Mutating an antibody Fv against an archaeal thioredoxin-like fold domain-containing protein

Target sequence: MKIEVFHSDPPCKKCQKSSEIAKKVAEEFEDITVEDFGPNDGRFDELGIMMTPTTVIEEQILKQGGVPREEEVRKAIQKFKGD

Starting Fv, heavy chain (HC) and light chain (LC), each numbered sequentially: VH: DVQLQESGPSLVKPSQTLSLTCSVTGDPESIELWSWIRKFPGNRLEYMGFVDYKGDIFYNPSLKSRISITRDTSKNQYYLDLNSVTTEDTATYYCANNFGEYWGQGTLVTVSA VL: DIVLTQSPATLSVTPGNSVSLSCRASQSVRNFLHWYQQKSHESPRLLIKYAIFLESGIPSRFSGSGSGTDFTLSINSVETEDFGMYFCQQHLTYNWTFGGGTKLEIK

Predicted starting complex, target first:
Amino acid sequence: MKIEVFHSDPPCKKCQKSSEIAKKVAEEFEDITVEDFGPNDGRFDELGIMMTPTTVIEEQILKQGGVPREEEVRKAIQKFKGD
Amino acid sequence: DVQLQESGPSLVKPSQTLSLTCSVTGDPESIELWSWIRKFPGNRLEYMGFVDYKGDIFYNPSLKSRISITRDTSKNQYYLDLNSVTTEDTATYYCANNFGEYWGQGTLVTVSA
Amino acid sequence: DIVLTQSPATLSVTPGNSVSLSCRASQSVRNFLHWYQQKSHESPRLLIKYAIFLESGIPSRFSGSGSGTDFTLSINSVETEDFGMYFCQQHLTYNWTFGGGTKLEIK
């Protein structure tokens, strides 16, 4: 399972917080990878990212423009693992 | 949490400019994009446009020659100007954050001679 | 413009029963679809973001499904506080559009 965090260049404070939250919550589960992407990566266009920070799980946008809550990240992971 | 509140006149004459203010409290730093939306009589919603944290703007093409959205980040205030209004601009006007996570209470603006 | 067509226009239901509301897009919007509730004299309230994610503070009886062009909002065991208007919104493009709404009313 992959979580992607999209950030400004250089990463803003909210961007850093989003990455920290994603990594912290991912540690509660097995087989979760968290990757960070900057605006010069083609990944923005592939996923239609318009704002930073943006948090994506399994190619689905969870939160665009702001820091997700830990509970939102946890529920999203549980939703995809429940398959 | 974020609170948004619209303010401005409730009555505007045709051909005048409609000017509204959105004031943001609670957690204004959680907002990256500020939108204006209006609801016409009959429950039709129309997205008007936004300004984002970088100052970039988008205007609905149907309004682009008449609309201006600006901000004063030091006051956490965001502004809508709609020029040359007609009775067809009568609607309830809302400001909203980002992609509509929070909306203001809305303000009814009537355009009438 | 991407046209969103909601059906039915009006849905009458007895509290305790379950309902499904439809939103169909004129072209694929992927998962860039939000669902809102609006009660009389209130502002819209976000229920479901990005087609499937329940917004914080929204009761678990609400759920969303679909992607591409066909989307569904489901309400299990409707409560009296759920009556009102429901709108879908696409935000795949900057020119965001809304559906015409479904009115949920007591039978």
């Amino acid at each position: 399972m992959k979580i992607e965090v999209f950030h400004s260049d250089p990463p803003c404070k909210k961007c850093q917080k989003s990455s920290e939250i994603a990594k912290k919550v991912a540690e509660e589960f097995e087989d979760i990878t968290v990757e960070d992407f900057g605006p010069n990566d083609g990944r923005f266009d592939e996923l239609g990212i318009m704002m930073t920070p943006t948090t994506v799980i399994e190619e689905q946008i969870l939160k665009q423009g702001g820091v997700p809550r830990e509970e939102e990240v946890r529920k999203a992971i549980q939703k995809f693992k429940g398959d | 949490d974020v609170q948004l509140q619209e303010s401005g006149p409730s009555l505007v004459k045709p051909s005048q400019t409609l000017s509204l203010t959105c004031s943001v409290t609670g957690d204004p730093e959680s907002i990256e994009l500020w939108s204006w939306i209006r609801k016409f009589p009959g429950n039709r919603l129309e997205y008007m446009g936004f300004v984002d944290y970088k100052g970039d703007i988008f205007y609905n093409p149907s309004l682009k020659s008449r609309i201006s959205i600006t901000r004063d980040t030091s006051k956490n205030q965001y502004y809508l100007d709609l020029n040359s209004v007609t009775t067809e601009d009568t609607a309830t006007y809302y400001c909203a954050n980002n992609f509509g996570e929070y909306w203001g209470q809305g303000t009814l603006v009537t355009v009438s001679a | 413009d991407i046209v969103l067509t909601q059906s039915p226009a009006t849905l009458s239901v007895t509290p305790g029963n379950s309902v499904s509301l439809s939103c169909r897009a004129s072209q694929s919007v992927r998962n860039f679809l939000h669902w809102y509730q609006q009660k009389s004299h209130e502002s819209p309230r976000l229920l479901i973001k990005y087609a499937i994610f329940l917004e914080s503070g929204i009761p678990s009886r609400f759920s969303g499904s679909g992607s591409g062009t066909d989307f569904t909002l489901s309400i299990n065991s409707v409560e009296t506080e759920d009556f009102g208007m429901y709108f879908c919104q696409q935000h795949l493009t900057y020119n965001w559009t809304f559906g015409g709404g479904t009115k949920l009313e007591i039978k």

Every structure and binding outcome here is a computed prediction, with no measurement behind it.

Trial 1. Problem: Is the target predicted to be bound less tightly after LC N31H, in CDR-L1? Solution: No, more tightly. The asparagine hydrogen-bonds to target Q60, whereas the histidine rests against it. LC R30 also gains a hydrogen bond to the backbone of target E46, and LC F53 reaches target I61. These additions seem to outweigh the lost bond, and the variant becomes the parent, the design on which mutations are made.

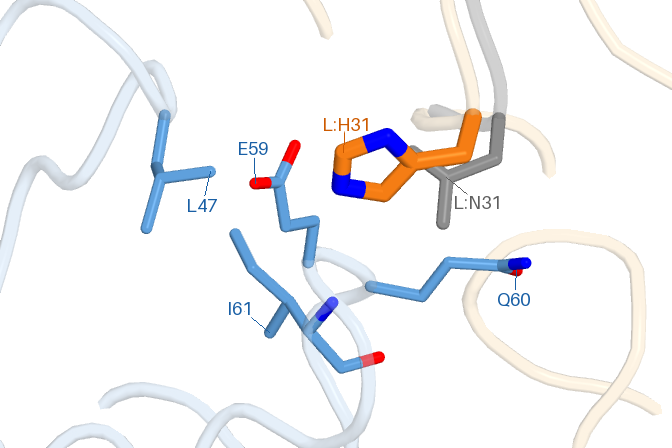
LC N31H near target Q60 and I61, with the old side chain gray, the new one orange and target residues blue. Throughout, dashed lines are the polar contacts of just the one model drawn; only those that persist from model to model count as bonds in the text.

Trial 2. Problem: What is the predicted verdict on LC L92K+T93D, in CDR-L3? Solution: Beneficial. Neither old residue touches the target consistently, and both new ones only graze target M50, while LC Y50 loses a hydrogen bond to target Q64. The contacts do not explain the gain, and neither mutation can be credited alone. Both join the parent.

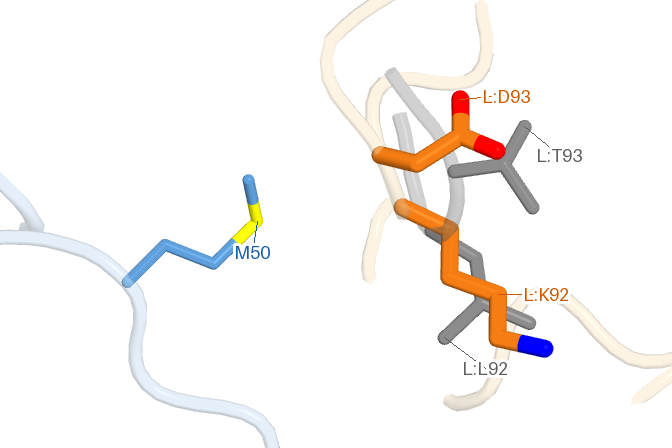
LC L92K+T93D beside target M50.

Trial 3. Problem: Is HC Y102F, in CDR-H3, harmful or helpful to the modelled complex? Solution: Neither; roughly neutral. Removing the hydroxyl ends a faint contact with target R69, and LC Y50 recovers its hydrogen bond to target Q64. The HC tyrosine's hydroxyl appears to matter little. The parent stays.

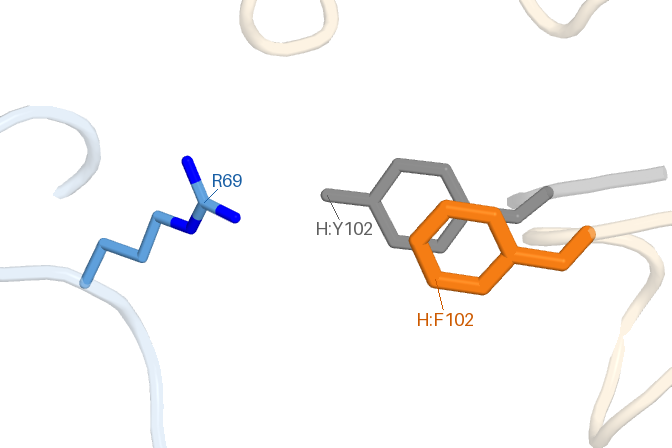
HC Y102F beside target R69.

Trial 4. Problem: In what direction, if any, would the framework mutation LC K49Y move predicted binding? Solution: Downward. The lysine forms a salt bridge with target E72. Tyrosine hydrogen-bonds to that glutamate and lies against target L62, but LC F53 loses contact with target I57 and I61. A bulky neutral ring probably replaces the charge pair poorly and may unsettle nearby packing. The parent keeps lysine.

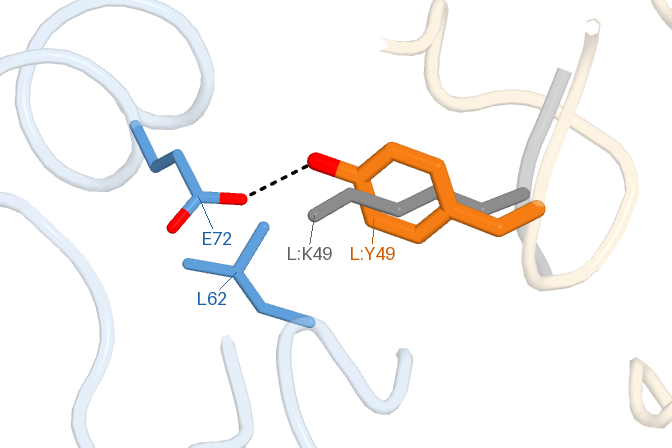
LC K49Y with target L62 and E72.

Trial 5. Problem: Is LC E55L, in CDR-L2, a gain, a loss or neutral for predicted binding? Solution: A loss. The glutamate sits near target E72, so leucine removes a likely repulsion, though it makes no lasting contact itself. LC K49 gains a hydrogen bond to the backbone of target L62, while HC E32 loses its packing against target M51. These shifts offer no clear explanation, and the parent stands.

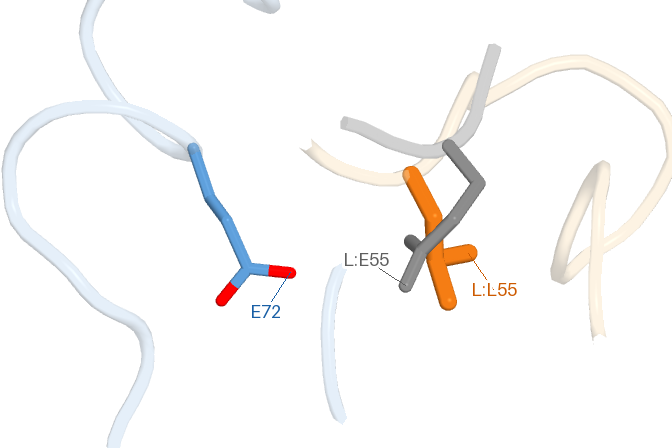
LC E55L beside target E72.

Trial 6. Problem: Is the target expected to be bound less tightly after HC E29W + LC Y50W+K92M, in CDR-H1, CDR-L2 and CDR-L3? Solution: Yes, less tightly. HC E29 only skims target K14, G66 and V67, whereas tryptophan packs against target K14 and hydrogen-bonds to it through the backbone. LC W50 adds target Q64 to the tyrosine's contacts with I61 and L62. However, LC M92 loses a light touch on target M50, and LC F53 leaves target Q60. The larger rings may fit awkwardly, but no single mutation can be blamed. None is kept.

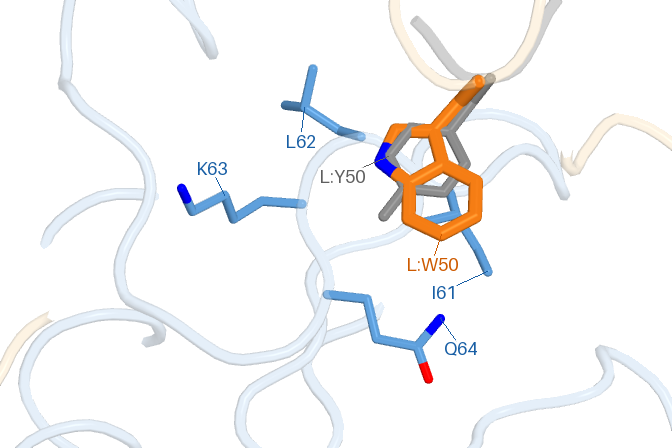
LC Y50W with target I61, L62, K63 and Q64.

Trial 7. Problem: What is the computed verdict on LC F53V, in CDR-L2? Solution: Severely detrimental. The phenylalanine covers a largely hydrophobic patch formed by target strand residues I57, Q60, I61 and L62 and helix residues A76, K79 and F80. With valine, the Fv cannot be placed reliably on the target. A small branched side chain presumably cannot span this patch, and the parent retains phenylalanine.

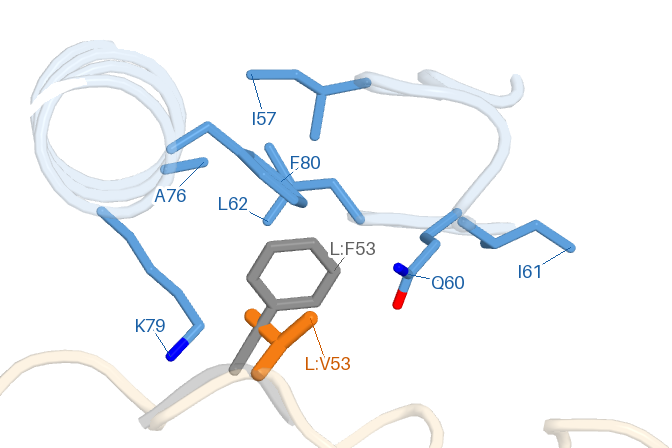
LC F53V laid onto the parent's pose, with target I57, L62, A76 and F80.

Trial 8. Problem: Is LC Y94V, in CDR-L3, harmful or helpful to the predicted complex? Solution: Neither; it fares about the same. The tyrosine leans on target M50, and valine makes no stable contact. This aromatic contact therefore looks dispensable. The parent is unchanged.

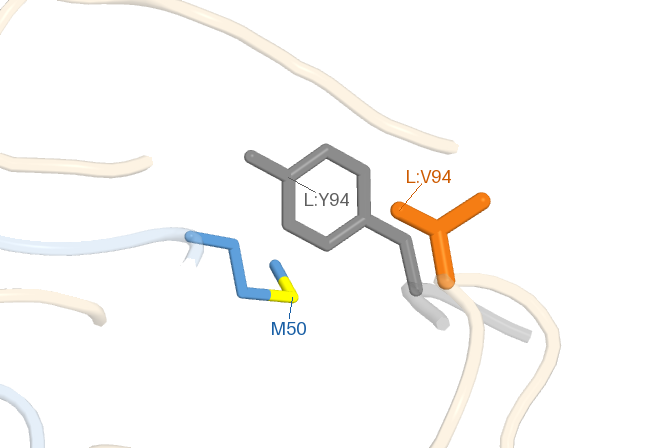
LC Y94V beside target M50.

Trial 9. Problem: Which way, if any, would LC K49G+I52W+D93E, in the framework, CDR-L2 and CDR-L3, move modelled binding? Solution: Downward. Glycine gives up the salt bridge to target E72. Tryptophan keeps the isoleucine's contact with target K79 and trades Q60 for F80, while LC E93 no longer brushes target M50. LC F53 also loses target I57. The missing salt bridge is a plausible cause, given trial 4, but is not isolated here. The set is dropped.

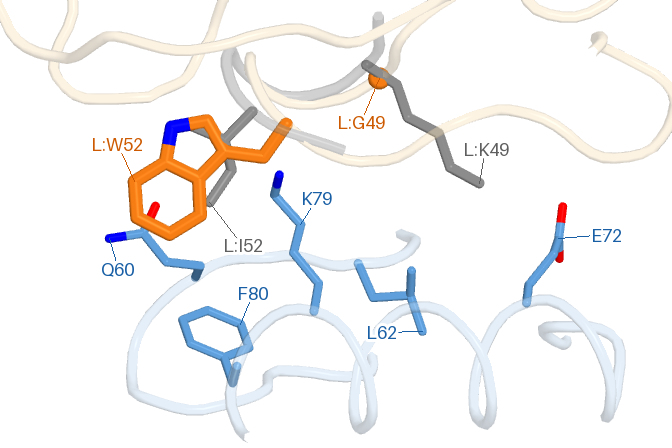
LC K49G+I52W with target Q60, E72, K79 and F80.

Trial 10. Problem: Should HC E32M, in CDR-H1, be labelled a gain, a loss or neutral for predicted binding? Solution: A gain. The glutamate forms a salt bridge with target K14 and lies against K14, M51 and G65. Methionine forfeits the bridge and nestles among target M51, P53 and G65. These nonpolar loop residues apparently suit a flexible hydrophobic side chain better than a carboxylate. The mutation enters the parent.

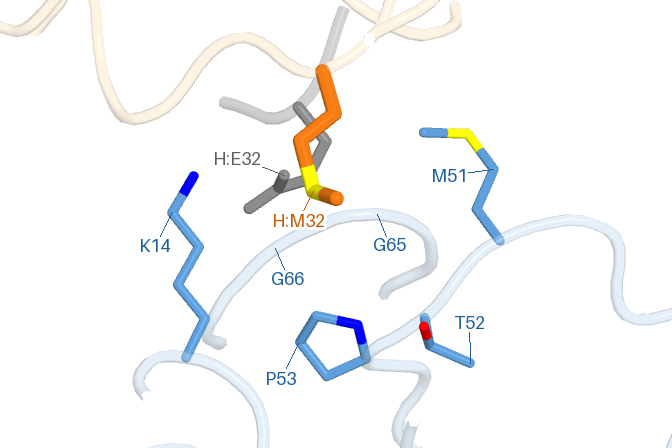
HC E32M with target K14, M51, P53 and G65.

Trial 11. Problem: Is the target predicted to be held less tightly after LC H91N, in CDR-L3? Solution: No, about equally tightly. The histidine just reaches target M50, and asparagine has no consistent partner. LC K49 gains a hydrogen bond to the backbone of target L62 and LC I52 meets target F80, but LC Y50 loses target L62. These changes may cancel out. The parent stays.

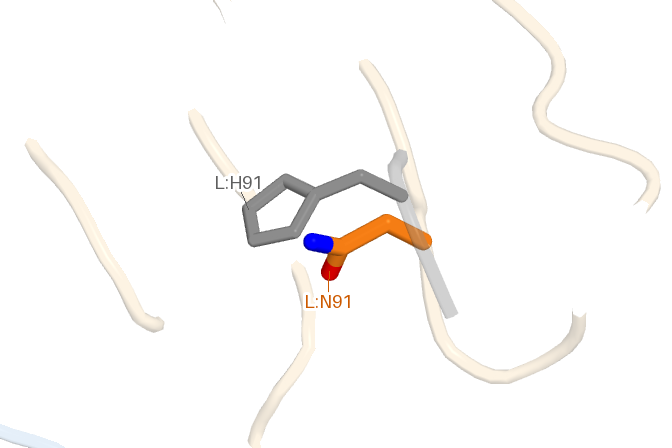
LC H91N, with no target residue near enough to draw.

Trial 12. Problem: What is the predicted verdict on HC I31T+Y53D + LC Y50F, in CDR-H1, CDR-H2 and CDR-L2? Solution: Beneficial. HC I31 has no regular contact, whereas the backbone of HC T31 hydrogen-bonds to target K14, as that of HC P28 now does. HC D53 gives up the tyrosine's packing against target M51 and brushes K14. LC F50 keeps target I61 and L62 and adds K63 and Q64. Elsewhere, HC E29 gains packing and a salt bridge with target K17, while HC F99 loses target M50. Polar partners for the target's lysines and broader strand packing may both help, but the credit belongs to the set, which joins the parent.

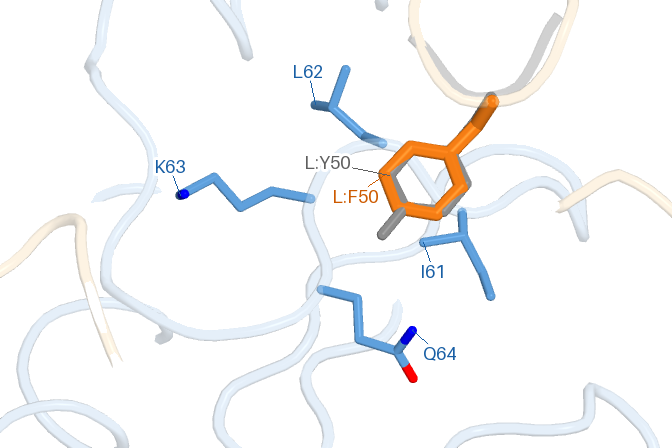
LC Y50F with target I61, L62, K63 and Q64.

Trial 13. Problem: On this parent, is LC H91N harmful or helpful to the modelled complex? Solution: Helpful. A marginal contact with target M50 becomes a marginal one with target Q64. HC D53 now forms a salt bridge with target K14, although HC F99 loses target M51 and Q64. The benefit may be indirect, through an aspartate that was absent when the same mutation was neutral in trial 11. The asparagine is carried forward.

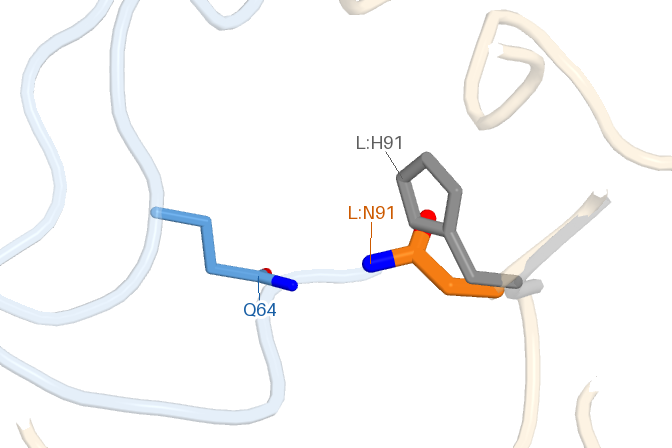
LC H91N beside target Q64.

Trial 14. Problem: In what direction, if any, would LC D93K, in CDR-L3, move predicted binding? Solution: No direction; it stays about level. The aspartate's glancing contact with target M50 disappears, as does the packing of LC Y94 there. Tolerance of a charge reversal suggests that this edge contributes little. The parent keeps aspartate.

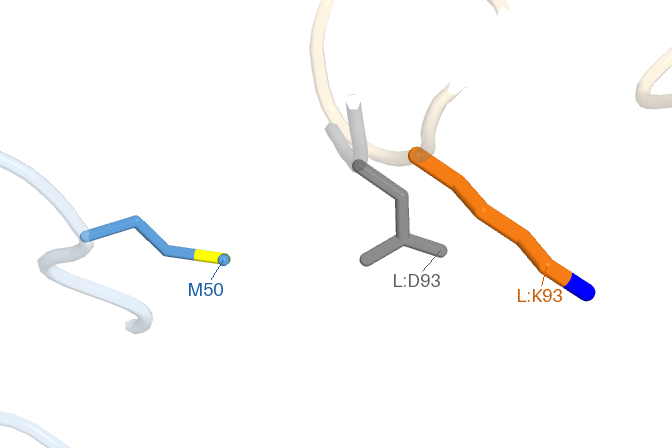
LC D93K beside target M50.

Trial 15. Problem: Is HC E29D + LC F50L, in CDR-H1 and CDR-L2, a gain, a loss or neutral for computed binding? Solution: A large loss. Aspartate preserves the salt bridge to target K17 and the packing and backbone hydrogen bond with target V67, but no longer packs against K17. Leucine retains target I61 and loses L62 and Q64. LC R30 and K49 lose their hydrogen bonds to the target backbone and LC F53 loses target I57, though HC F99 regains target Q64. The light-chain losses suggest that the ring matters, but the mutations are not tested separately. Neither is kept.

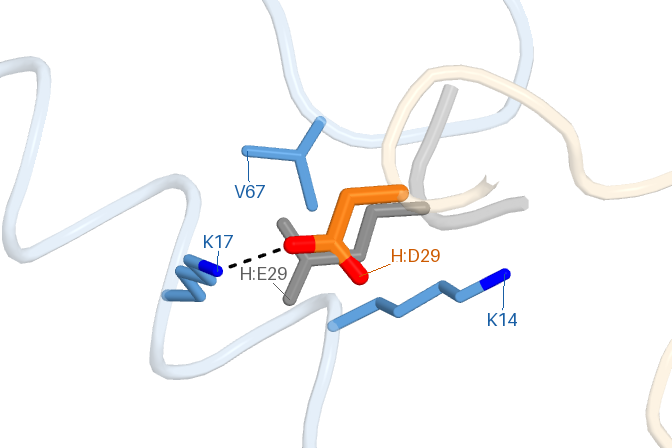
HC E29D with target K14, K17 and V67.

Trial 16. Problem: Is the target expected to be bound less tightly after LC R30N+F53H, in CDR-L1 and CDR-L2? Solution: Yes, far less tightly. In the parent, the arginine hydrogen-bonds to the backbone of target E46 and the phenylalanine covers the hydrophobic patch. The variant has no trustworthy pose from which to read contacts. Alongside trial 7, this suggests that the patch needs a large nonpolar group, although losing the arginine may also contribute. The parent stands.

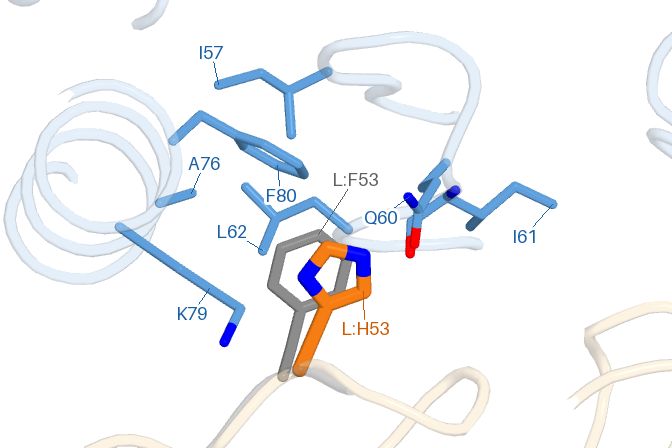
LC F53H laid onto the parent's pose, with target I57, L62, A76 and F80.

The best design comes from trial 13 and is predicted to bind far better than the start. It carries HC I31T+E32M+Y53D and LC N31H+Y50F+H91N+L92K+T93D.

Final sequence: VH: DVQLQESGPSLVKPSQTLSLTCSVTGDPESTMLWSWIRKFPGNRLEYMGFVDDKGDIFYNPSLKSRISITRDTSKNQYYLDLNSVTTEDTATYYCANNFGEYWGQGTLVTVSA VL: DIVLTQSPATLSVTPGNSVSLSCRASQSVRHFLHWYQQKSHESPRLLIKFAIFLESGIPSRFSGSGSGTDFTLSINSVETEDFGMYFCQQNKDYNWTFGGGTKLEIK

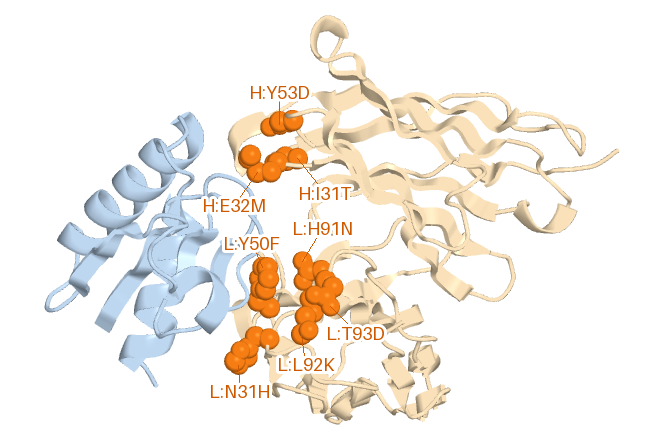
The whole final complex, with the target pale blue, the binder pale orange and side chains that differ from the start as orange spheres.

Against this target, the predictions favor phenylalanine at LC 53, covering the patch around target I57, L62, A76 and F80. Beside it they favor lysine at LC 49, paired with target E72, and histidine at LC 31, against target Q60. Phenylalanine at LC 50 suits the strand at target I61, L62 and Q64, although that evidence comes only from combined mutations.

On the heavy chain, they favor methionine at HC 32, against target M51 and P53. The best model also meets target K14 and K17 with acidic side chains at HC 53 and HC 29, respectively, and offers K14 hydrogen bonds from the CDR-H1 backbone. Asparagine at LC 91 helps in that setting, while LC 93, LC 94 and HC 102 tolerate the single mutations tried.

The predictions argue against a small or polar residue at LC 53, losing the positive charge at LC 49, and leucine at LC 55, even though it removes a like-charge pairing. Tryptophan and leucine at LC 50 warrant caution, since each appears only in a variant predicted to bind worse.